Swap by swap on a nanobody against an archaeal NADH:ubiquinone oxidoreductase 30 kDa subunit domain

The surface this nanobody covers is a mixed one: a greasy stretch of leucine, valine and proline, with acidic side chains and a lysine around it. The target is the NADH:ubiquinone oxidoreductase 30 kDa subunit domain-containing protein from a Thermoproteota archaeon. Every structure below is a model, and every gain, loss or null result is a computed estimate, not a measurement.

Target sequence: MSQDLEKRLKEILPYAEIYKIYKNKYYAKIPKDKWLESAKKLKDAGFVLLSAVTAVDRLNSIEVMFICRRLEANGLVIVGTLIDRNDPRILSLVPIWEGAHFHERETFDLMGVYFEGNPDLRRILLPDHWVGHPLRKDYKW
Starting nanobody sequence: QVQLVESGGGLVQVGGSLRLSCVVSGSDVDLLMLGWYRQAPGKRREMVADILDSGRAFYAGSVKGRFTISRDNAKKTSYLQMNNVKPEDTGVYYCRLLSYGLYWGQGTQVTVSS

Modelled complex:
């Protein structure tokens, strides 16, 4: 018997706060230290398609999200967590989805979120002296 | 507790070869990505190579074509084969594991001499 997506998500991510956005679209709010584990659990449960990794500036924090979906069933999950604006780092999802590579680079370039373990970011950004990012609300041109 | 132990460092002449090994110890560790990073005196630590559990490898541009990363999952070991070494390759080489956290080895010195 198929379970509805909400019940299934609560089983996969028991530590998450699950919010329904609309039919077959959910937001799972997680602690930061569950970021990579949550991605692994979702992929192992059939959410094999990564749609995006992105961030939104909330002025007091940065919300970092990944969006994934199941291959042959309706269902889209946004997984989000808050990170410190003064230390905007989170683990890379590249070990789970290789395609995260490009999303994470774009998110760093636009929002300043550093994805630890992303090979391209470490090579490019280790000598980085730039402190501002153009899409953060506190950016000064 | 997860521990990473590097070996195989030492003195090597320009144009020579050296093979580094990193053994991961600890129970129930998921080896999602293994890597090698290096730090030259007065410089920042930089990525040399990373390898996913799938075998897909990534390299810094400065070592591509000369170095090869590989892994043996049964032995929980990663290897860095360094060929045609240059003076710029001198530094401390660190093994890194990404497994729901980042773990670093203590480093092994590689010195390239003319």
């Amino acid at each position: 018997m198929s379970q509805d997506l909400e019940k299934r998500l609560k089983e996969i991510l028991p530590y998450a706060e699950i919010y329904k956005i609309y039919k077959n679209k959910y937001y799972a709010k997680i602690p930061k230290d569950k970021w990579l584990e949550s991605a692994k659990k979702l992929k192992d449960a059939g959410f094999v398609l990564l749609s995006a990794v992105t961030a939104v500036d909330r002025l007091n924090s940065i919300e970092v999200m990944f969006i994934c979906r199941r291959l042959e069933a309706n269902g889209l999950v946004i997984v989000g967590t808050l990170i410190d604006r003064n230390d905007p780092r989170i683990l890379s999802l590249v070990p789970i989805w290789e395609g995260a590579h490009f999303h994470e680079r774009e998110t760093f370039d636009l929002m300043g979120v550093y994805f630890e373990g992303n090979p391209d970011l470490r090579r490019i950004l280790l000598p980085d002296h730039w402190v501002g990012h153009p899409l953060r609300k506190d950016y000064k041109w | 507790q997860v521990q990473l132990v590097e070996s195989g460092g030492g003195l090597v002449q320009v144009g020579g070869s050296l093979r580094l090994s990193c053994v991961v110890s600890g129970s129930d560790v998921d080896l999602l990505m293994l890597g090698w990073y290096r730090q030259a005196p007065g410089k920042r630590r930089e990525m040399v190579a990373d390898i996913l559990d799938s075998g897909r490898a990534f390299y810094a541009g400065s070592v591509k074509g000369r170095f090869t990363i590989s892994r043996d999952n049964a032995k929980k070991t990663s290897y860095l084969q360094m060929n045609n070494v240059k003076p710029e390759d001198t530094g401390v080489y660190y093994c890194r594991l990404l497994s729901y956290g980042l773990y670093w080895g203590q480093g092994t010195q590689v010195t390239v001499s003319s």

Numbering runs sequentially along each chain as shown, not by an antibody scheme. On the target, the greasy part includes Leu36, Leu91, Val94 and Pro95. The charged part includes Glu37, Lys40, Glu98, Glu116 and Asp120. In the starting model, the binder's Leu32 (CDR1) and Leu98 (CDR3) both sat on target Leu36 and Pro95. Its Tyr100 covered Leu36, Glu37 and Lys40, Leu102 met Leu91 and Glu116, and Leu52 touched Val94. Binder Arg56 formed a salt bridge with target Glu98, while Phe58 lay against Pro119.

Trial 1. The swap set was L98A/Y100E/G101D, all in CDR3. Leu98 had been resting on target Leu36 and Pro95, Tyr100 on Leu36, Glu37 and Lys40, and Gly101 only brushed Leu91. The result was far inferior to the start by the score, so the start remained the running best. The model no longer placed the binder reliably, leaving no new contacts to read. A likely factor is charge, since Y100E puts an acid where the tyrosine had met target Glu37, but the three swaps can't be separated.

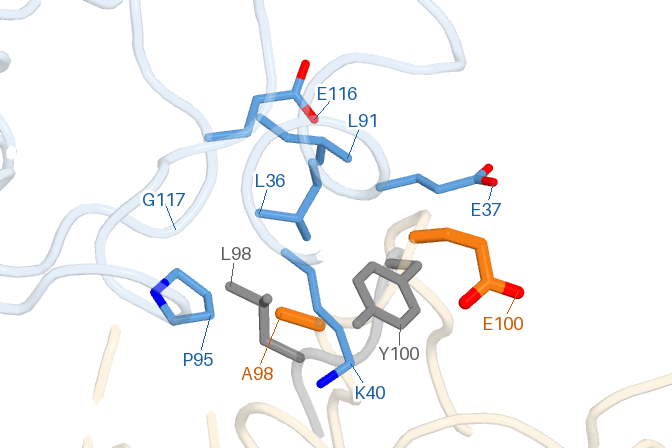
Close-up of L98A and Y100E with target residues Leu36, Glu37, Lys40 and Pro95; the old side chains are gray, the new ones orange and the target's residues blue. Here and below, any dashes link polar atoms that lie close in one sampled model; the text follows the consensus of the predictions, so the two can differ.

Trial 2. Next came L32M/L98F, again on the starting design. Both leucines touched target Leu36 and Pro95. By the score the pair was superior, and both swaps were carried forward. Met32 kept the same two contacts, while Phe98 reached Leu36, Leu91, Ser92, Pro95 and Gly117. Binder Arg96 also gained a side-chain hydrogen bond to the backbone of Gly117, though Met33 lost Pro95 and Tyr100 lost Lys40. The larger aromatic ring at 98 probably buries more greasy surface, but the swaps were not tested apart.

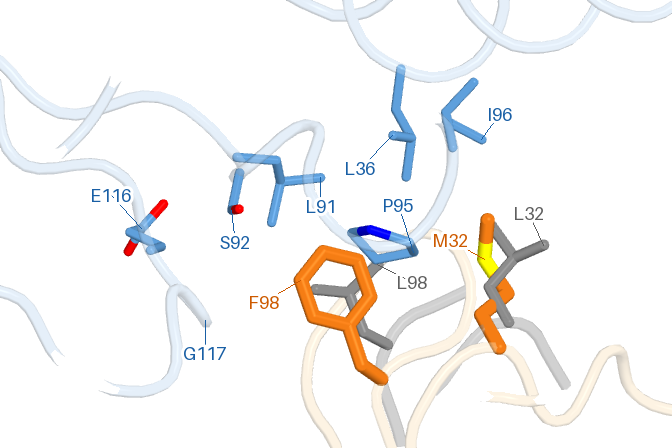
Close-up of L32M and L98F with target residues Leu36, Leu91, Ser92, Pro95 and Gly117.

Trial 3. M32L/D53Q/F98L put leucine back at 32 and 98 and added a change in CDR2. Met32 sat on target Leu36 and Pro95, Phe98 on its five residues, and Asp53 had no steady contact. This set was inferior by the score, and the running best stood. Leu98 kept only Leu36 and Pro95, the Arg96 hydrogen bond to Gly117 disappeared, and Gln53 still met nothing steadily. Leucine's smaller, non-aromatic side chain at 98 is the likeliest reason, though the other two swaps could have contributed.

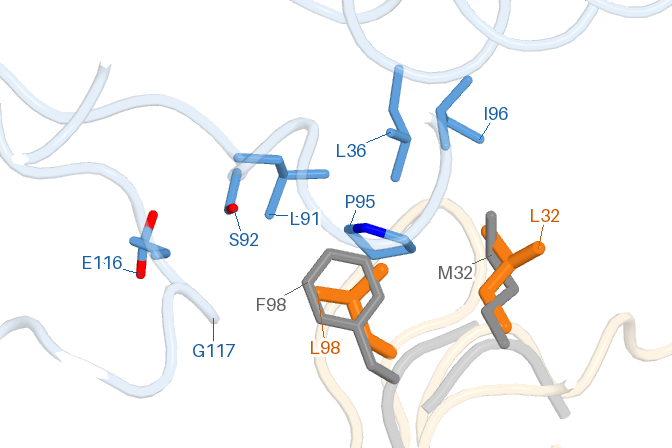
Close-up of M32L and F98L with target residues Leu36, Leu91, Ser92, Pro95 and Gly117.

Trial 4. The swaps were M32R/L52T/L102S, one in each CDR. In the running best, Met32 covered target Leu36 and Pro95, Leu52 touched Val94 and Glu98, and Leu102 met Gly117. Scored against that design, the variant was far inferior and was dropped. No dependable placement came out of the model. All three swaps replace a greasy side chain with a polar or charged one, which probably suits this leucine- and proline-rich area poorly.

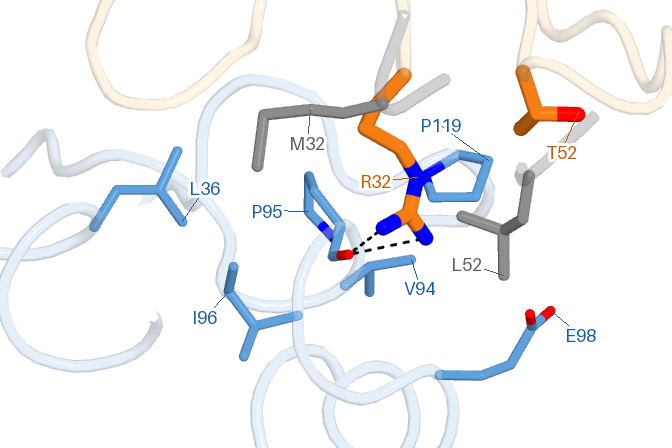
Close-up of M32R and L52T with target residues Leu36, Val94, Pro95 and Glu98.

Trial 5. F98L/Y100T changed two neighbors in CDR3. Phe98 spanned target Leu36, Leu91, Ser92, Pro95 and Gly117, and Tyr100 lay on Leu36 and Glu37. The score put the pair far below the running best, which was kept. With the binder's position now uncertain, its contacts can't be compared. Both swaps remove an aromatic ring and shrink the side chain, so lost contact area is a fair guess.

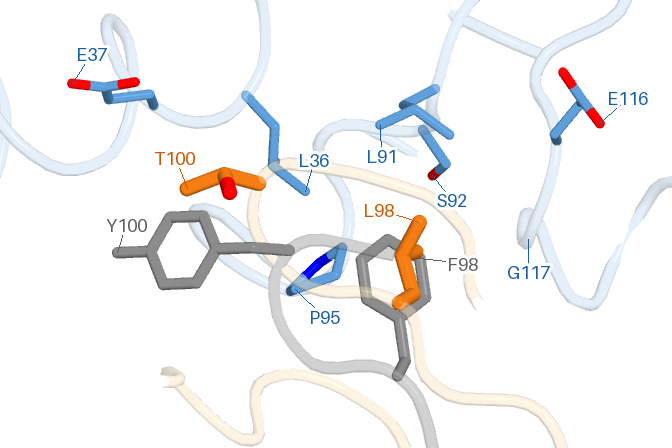
Close-up of F98L and Y100T with target residues Leu36, Glu37, Leu91, Pro95 and Gly117.

Trial 6. L52Y/F58R/S99N was tried on the design carrying Met32 and Phe98. Leu52 touched target Val94 and Glu98, Phe58 lay on Val94, His101 and Pro119, and Ser99 had no steady contact. The set proved superior by the score, and all three swaps were carried forward. Tyr52 made a side-chain hydrogen bond to the backbone of Val94 and covered Val94, Pro95 and Glu98. Arg58 formed salt bridges with Glu98 and Asp120, while Asn99 only grazed Leu36. Opposite charges at 58 offer a plausible reason, but the three swaps share the credit.

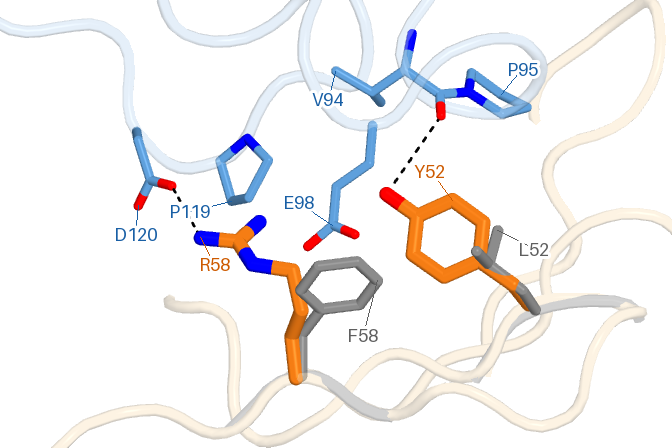
Close-up of L52Y and F58R with target residues Val94, Pro95, Glu98, Pro119 and Asp120, the old binder laid onto the new pose.

Trial 7. The swaps here were M33L/Y52L/N99D. Met33 rested on target Pro95, Tyr52 had its hydrogen bond to the Val94 backbone plus contacts with Val94, Pro95 and Glu98, and Asn99 grazed Leu36. Far inferior was the verdict by the score, and the running best held. The binder could not be placed with confidence. Leucine at 52 cannot make the tyrosine's side-chain hydrogen bond, which may explain part of the drop.

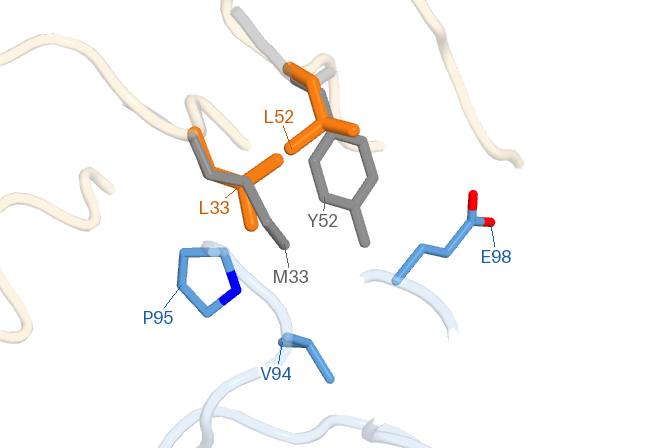
Close-up of M33L and Y52L with target residues Val94, Pro95 and Glu98, the variant laid onto the earlier design's pose.

Trial 8. Y52R/R56Q/Y100I altered two CDR2 positions and one in CDR3. Tyr52 held target Val94, Pro95 and Glu98, Arg56 had a salt bridge with Glu98, and Tyr100 covered Leu36, Glu37 and Lys40. By the score this was a far inferior design, and nothing was carried forward. Its pose was too uncertain to show what replaced those contacts. Glutamine has no charge to offer Glu98, so losing the Arg56 salt bridge is one probable cause among three swaps.

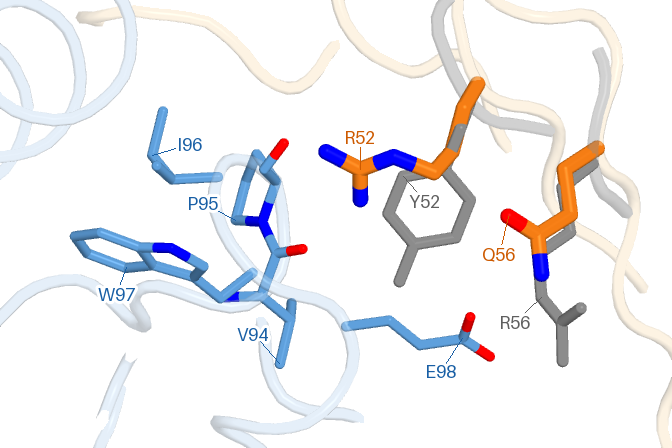
Close-up of Y52R and R56Q with target residues Val94, Pro95 and Glu98, the variant laid onto the earlier design's pose.

Trial 9. D53S/F98L paired a CDR2 swap with one in CDR3. Asp53 had no steady contact, while Phe98 now covered target Leu36, Leu91, Ser92, Val94, Pro95 and Gly117. The pair came out far inferior by the score, leaving the running best in place. Here the pose remained readable: Ser53 still made no steady contact, and Leu98 kept only Pro95. The hydrogen bond from Tyr52 to the Val94 backbone was also lost. The smaller side chain at 98 is the more probable culprit, as most of the lost contacts were its own.

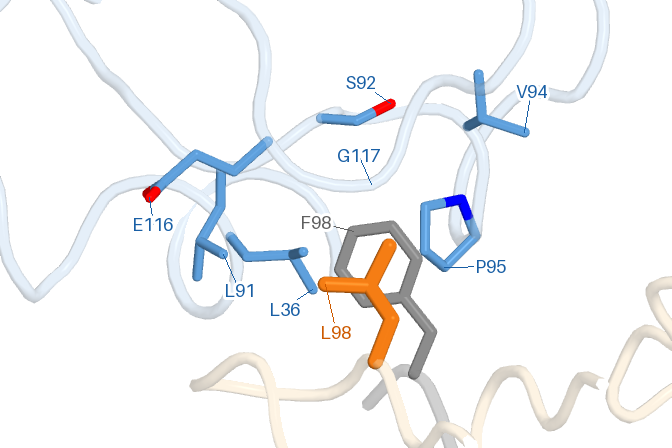
Close-up of F98L with target residues Leu36, Leu91, Ser92, Val94, Pro95 and Gly117.

Trial 10. R96N/Y100K was the next CDR3 pair. Arg96 touched target Gly117 and hydrogen-bonded to its backbone, and Tyr100 lay across Leu36, Glu37 and Lys40. Measured by the score, the variant was far inferior, so the running best was unchanged. The modelled placement was no longer trustworthy. Lysine at 100 would bring a positive charge toward target Lys40 and remove the ring, a likely handicap, though R96N may matter as much.

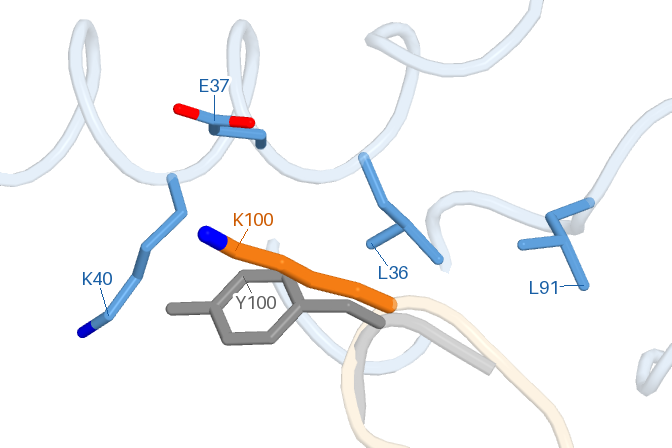
Close-up of Y100K with target residues Leu36, Glu37, Lys40 and Leu91, the variant laid onto the earlier design's pose.

Trial 11. M32L/R58E joined a mild swap to a charge reversal. Met32 only grazed target Pro95 and Ile96, whereas Arg58 had salt bridges with Glu98 and Asp120. The outcome was far inferior by the score, and both swaps were discarded. Leu32 moved to Lys40, Glu58 sat near the like-charged Glu98, and Tyr52 lost its hydrogen bond to Val94. Repulsion between the two acids, with the salt bridges gone, is the probable reason.

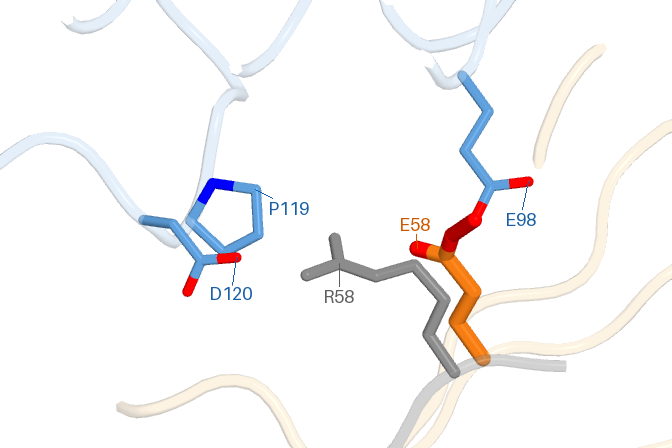
Close-up of R58E with target residues Glu98, Pro119 and Asp120.

Trial 12. F98Y/G101D kept an aromatic ring at 98 and added an acid at 101. Phe98 covered target Leu36, Leu91, Ser92, Val94, Pro95 and Gly117, and Gly101 just brushed Leu91. Far inferior by the score, the pair left the running best as it was. No trustworthy pose remained. Tyrosine's extra polar hydroxyl and aspartate's charge both look ill-suited to this mostly greasy area, but the trial can't say which did the damage.

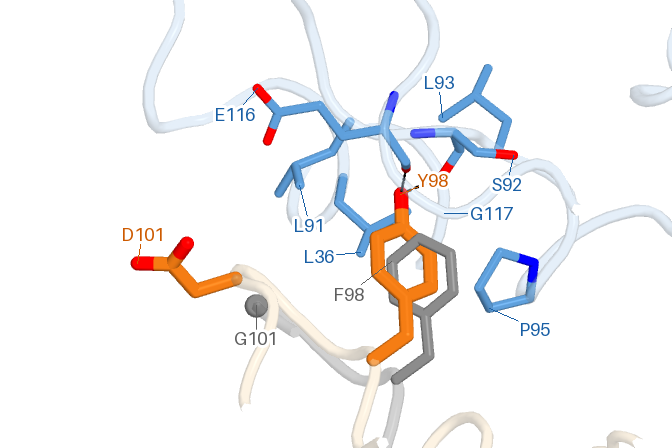
Close-up of F98Y and G101D with target residues Leu36, Leu91, Ser92, Pro95 and Gly117.

Trial 13. In R56Y/R96K/Y100I, Arg56 had been in a salt bridge with target Glu98, Arg96 hydrogen-bonded to the Gly117 backbone, and Tyr100 rested on Leu36, Glu37 and Lys40. The score rated the triple far inferior, and it was not kept. The binder's placement became unreliable. Tyrosine at 56 gives up the positive charge facing Glu98, and isoleucine at 100 gives up the ring; either loss could be responsible.

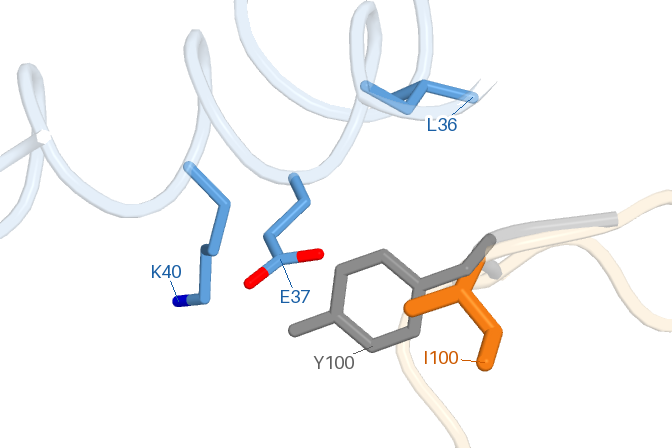
Close-up of Y100I with target residues Leu36, Glu37 and Lys40, the variant laid onto the earlier design's pose.

Trial 14. D53S/L102I was tested next. Asp53 had no steady contact, and Leu102 touched target Leu91, Glu116 and Gly117. This design was superior by the score, and both swaps were carried forward. Ile102 kept Leu91 and Glu116 but gave up Gly117, and Ser53 still met nothing steadily. Neighboring Ser54 gained a hydrogen bond to Glu98, while Tyr52 lost both its Val94 hydrogen bond and its contact with Pro95. Removing an acid from the loop near Glu98 may have helped, but the mixed contacts don't settle it.

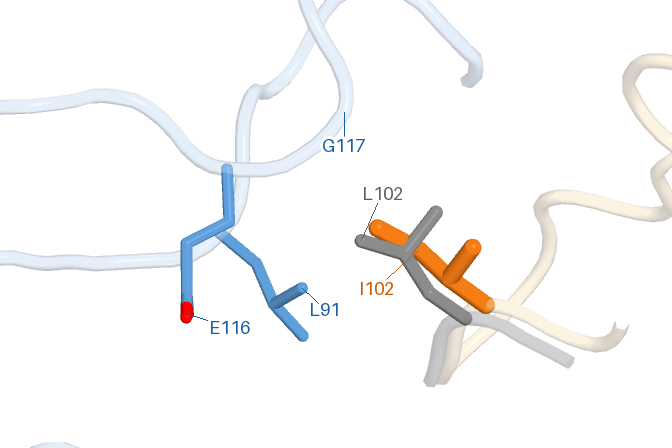
Close-up of L102I with target residues Leu91, Glu116 and Gly117.

Trial 15. Y52L/R58F/F98L was made on the design with Ser53 and Ile102. Tyr52 now touched only target Glu98, Arg58 had a salt bridge with Asp120, and Phe98 covered its six residues from Leu36 to Gly117. It was far inferior by the score, and the running best stayed. The model gave no firm position for the binder. Losing the charge opposite Asp120 and the ring at 98 probably both cost something, in shares that can't be assigned.

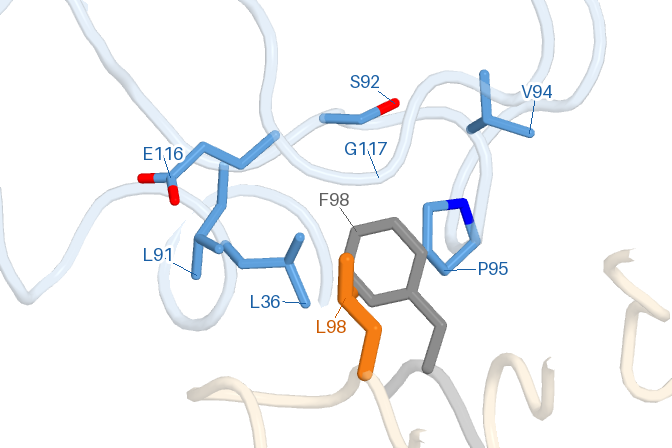
Close-up of F98L with target residues Leu36, Leu91, Ser92, Val94, Pro95 and Gly117.

Trial 16. D30E/Y52D/F98V touched all three CDRs. Asp30 only skimmed target Lys40, Tyr52 lay against Glu98, and Phe98 covered the greasy stretch. Once more the score called the variant far inferior, and the earlier design was retained. Its contacts could not be read with confidence. Aspartate at 52 would sit near the like-charged Glu98, and valine at 98 is much smaller than phenylalanine, so both are reasonable suspects.

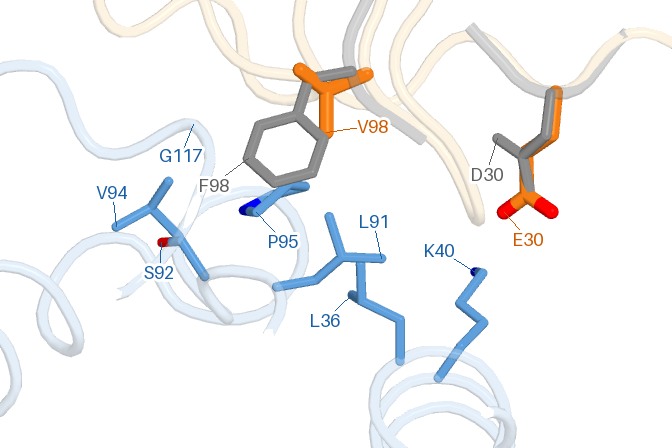
Close-up of D30E and F98V with target residues Leu36, Lys40, Leu91, Val94, Pro95 and Gly117, the variant laid onto the earlier design's pose.

Trial 17. R58F/F98L repeated two of those earlier swaps without Y52L. Arg58 had its salt bridge with target Asp120, and Phe98 lay over Leu36, Leu91, Ser92, Val94, Pro95 and Gly117. Even as a pair they were far inferior by the score, so neither was adopted. The binder again lacked a dependable position. The drop therefore does not require a change at 52; a lost charge pair and a smaller side chain at 98 are the likely causes.

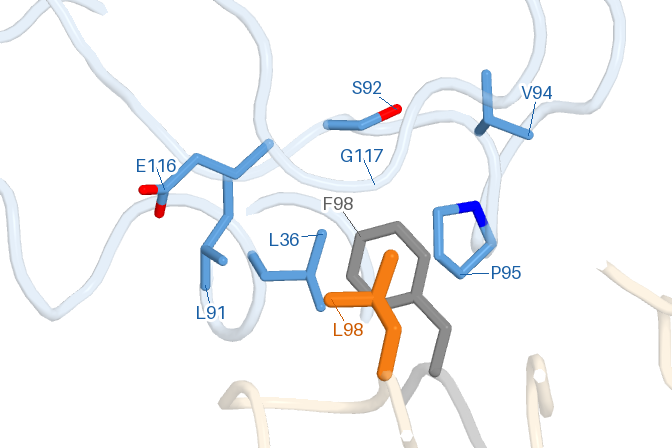
Close-up of F98L with target residues Leu36, Leu91, Ser92, Val94, Pro95 and Gly117.

Trial 18. Y52N/I102L combined a new CDR2 residue with a return to leucine at 102. Tyr52 touched target Glu98, and Ile102 met Leu91 and Glu116. The pair was far inferior by the score and was set aside. No new contacts could be trusted. Asparagine is smaller than tyrosine and has no ring, whereas leucine and isoleucine are alike in size and greasiness, so Y52N seems the likelier problem, though this was not tested alone.

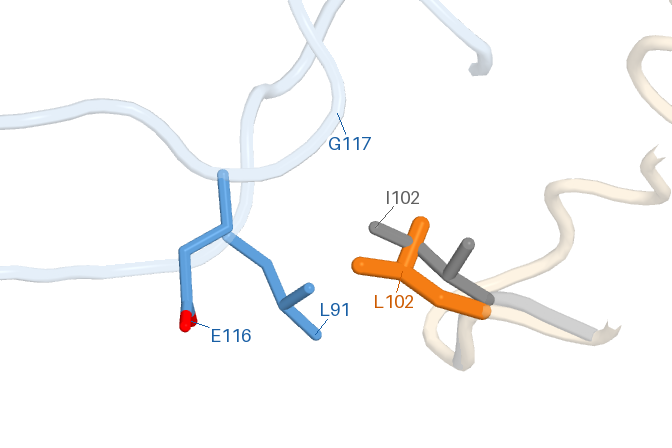
Close-up of I102L with target residues Leu91, Glu116 and Gly117, the variant laid onto the earlier design's pose.

The overall best is the design from trial 14, carrying L32M/L52Y/D53S/F58R/L98F/S99N/L102I. It is far superior to the start by the score, and its predicted interface is modelled with moderate confidence.

Final nanobody sequence: QVQLVESGGGLVQVGGSLRLSCVVSGSDVDLMMLGWYRQAPGKRREMVADIYSSGRARYAGSVKGRFTISRDNAKKTSYLQMNNVKPEDTGVYYCRLFNYGIYWGQGTQVTVSS

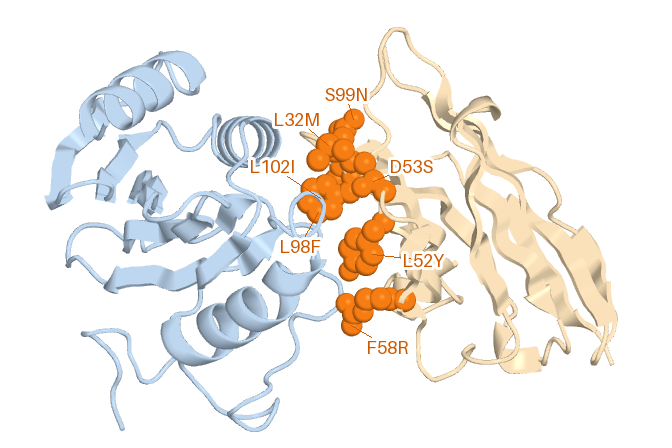
The whole final complex, with the target pale blue, the binder pale orange and the side chains that differ from the start shown as orange spheres.

What does this target want from a binder? The predictions favor a large, greasy aromatic at binder position 98, over target Leu36, Leu91, Val94 and Pro95. Phenylalanine arrived in a superior pair, and every set replacing it with leucine, valine or tyrosine lost. Trial 9 is the most telling, because its companion swap, D53S, later sat in a superior design. Tyrosine at 100 also looks worth keeping beside Leu36, Glu37 and Lys40: glutamate, threonine, lysine and isoleucine all appeared in losing sets, though never alone.

Around the greasy center, the predictions favor positive charge facing the target's acids. Arg56 pairs with Glu98 and Arg58 with Asp120, and no set that removed either one held up. Arg96, with its hydrogen bond to the Gly117 backbone, belongs on the keep list too, with the same caution about companion swaps. Tyrosine is the favored choice at 52, where leucine, arginine, aspartate and asparagine all featured in losing sets.

Positions 32 and 102 seem to want greasy side chains. Methionine at 32 and isoleucine at 102 are in the best design, but their edge over leucine was never isolated. Serine at 53 is acceptable, with its own effect still unclear. The things to avoid are acids facing Glu37 or Glu98, small or polar replacements at 98, and trading away the arginines that face Glu98 and Asp120.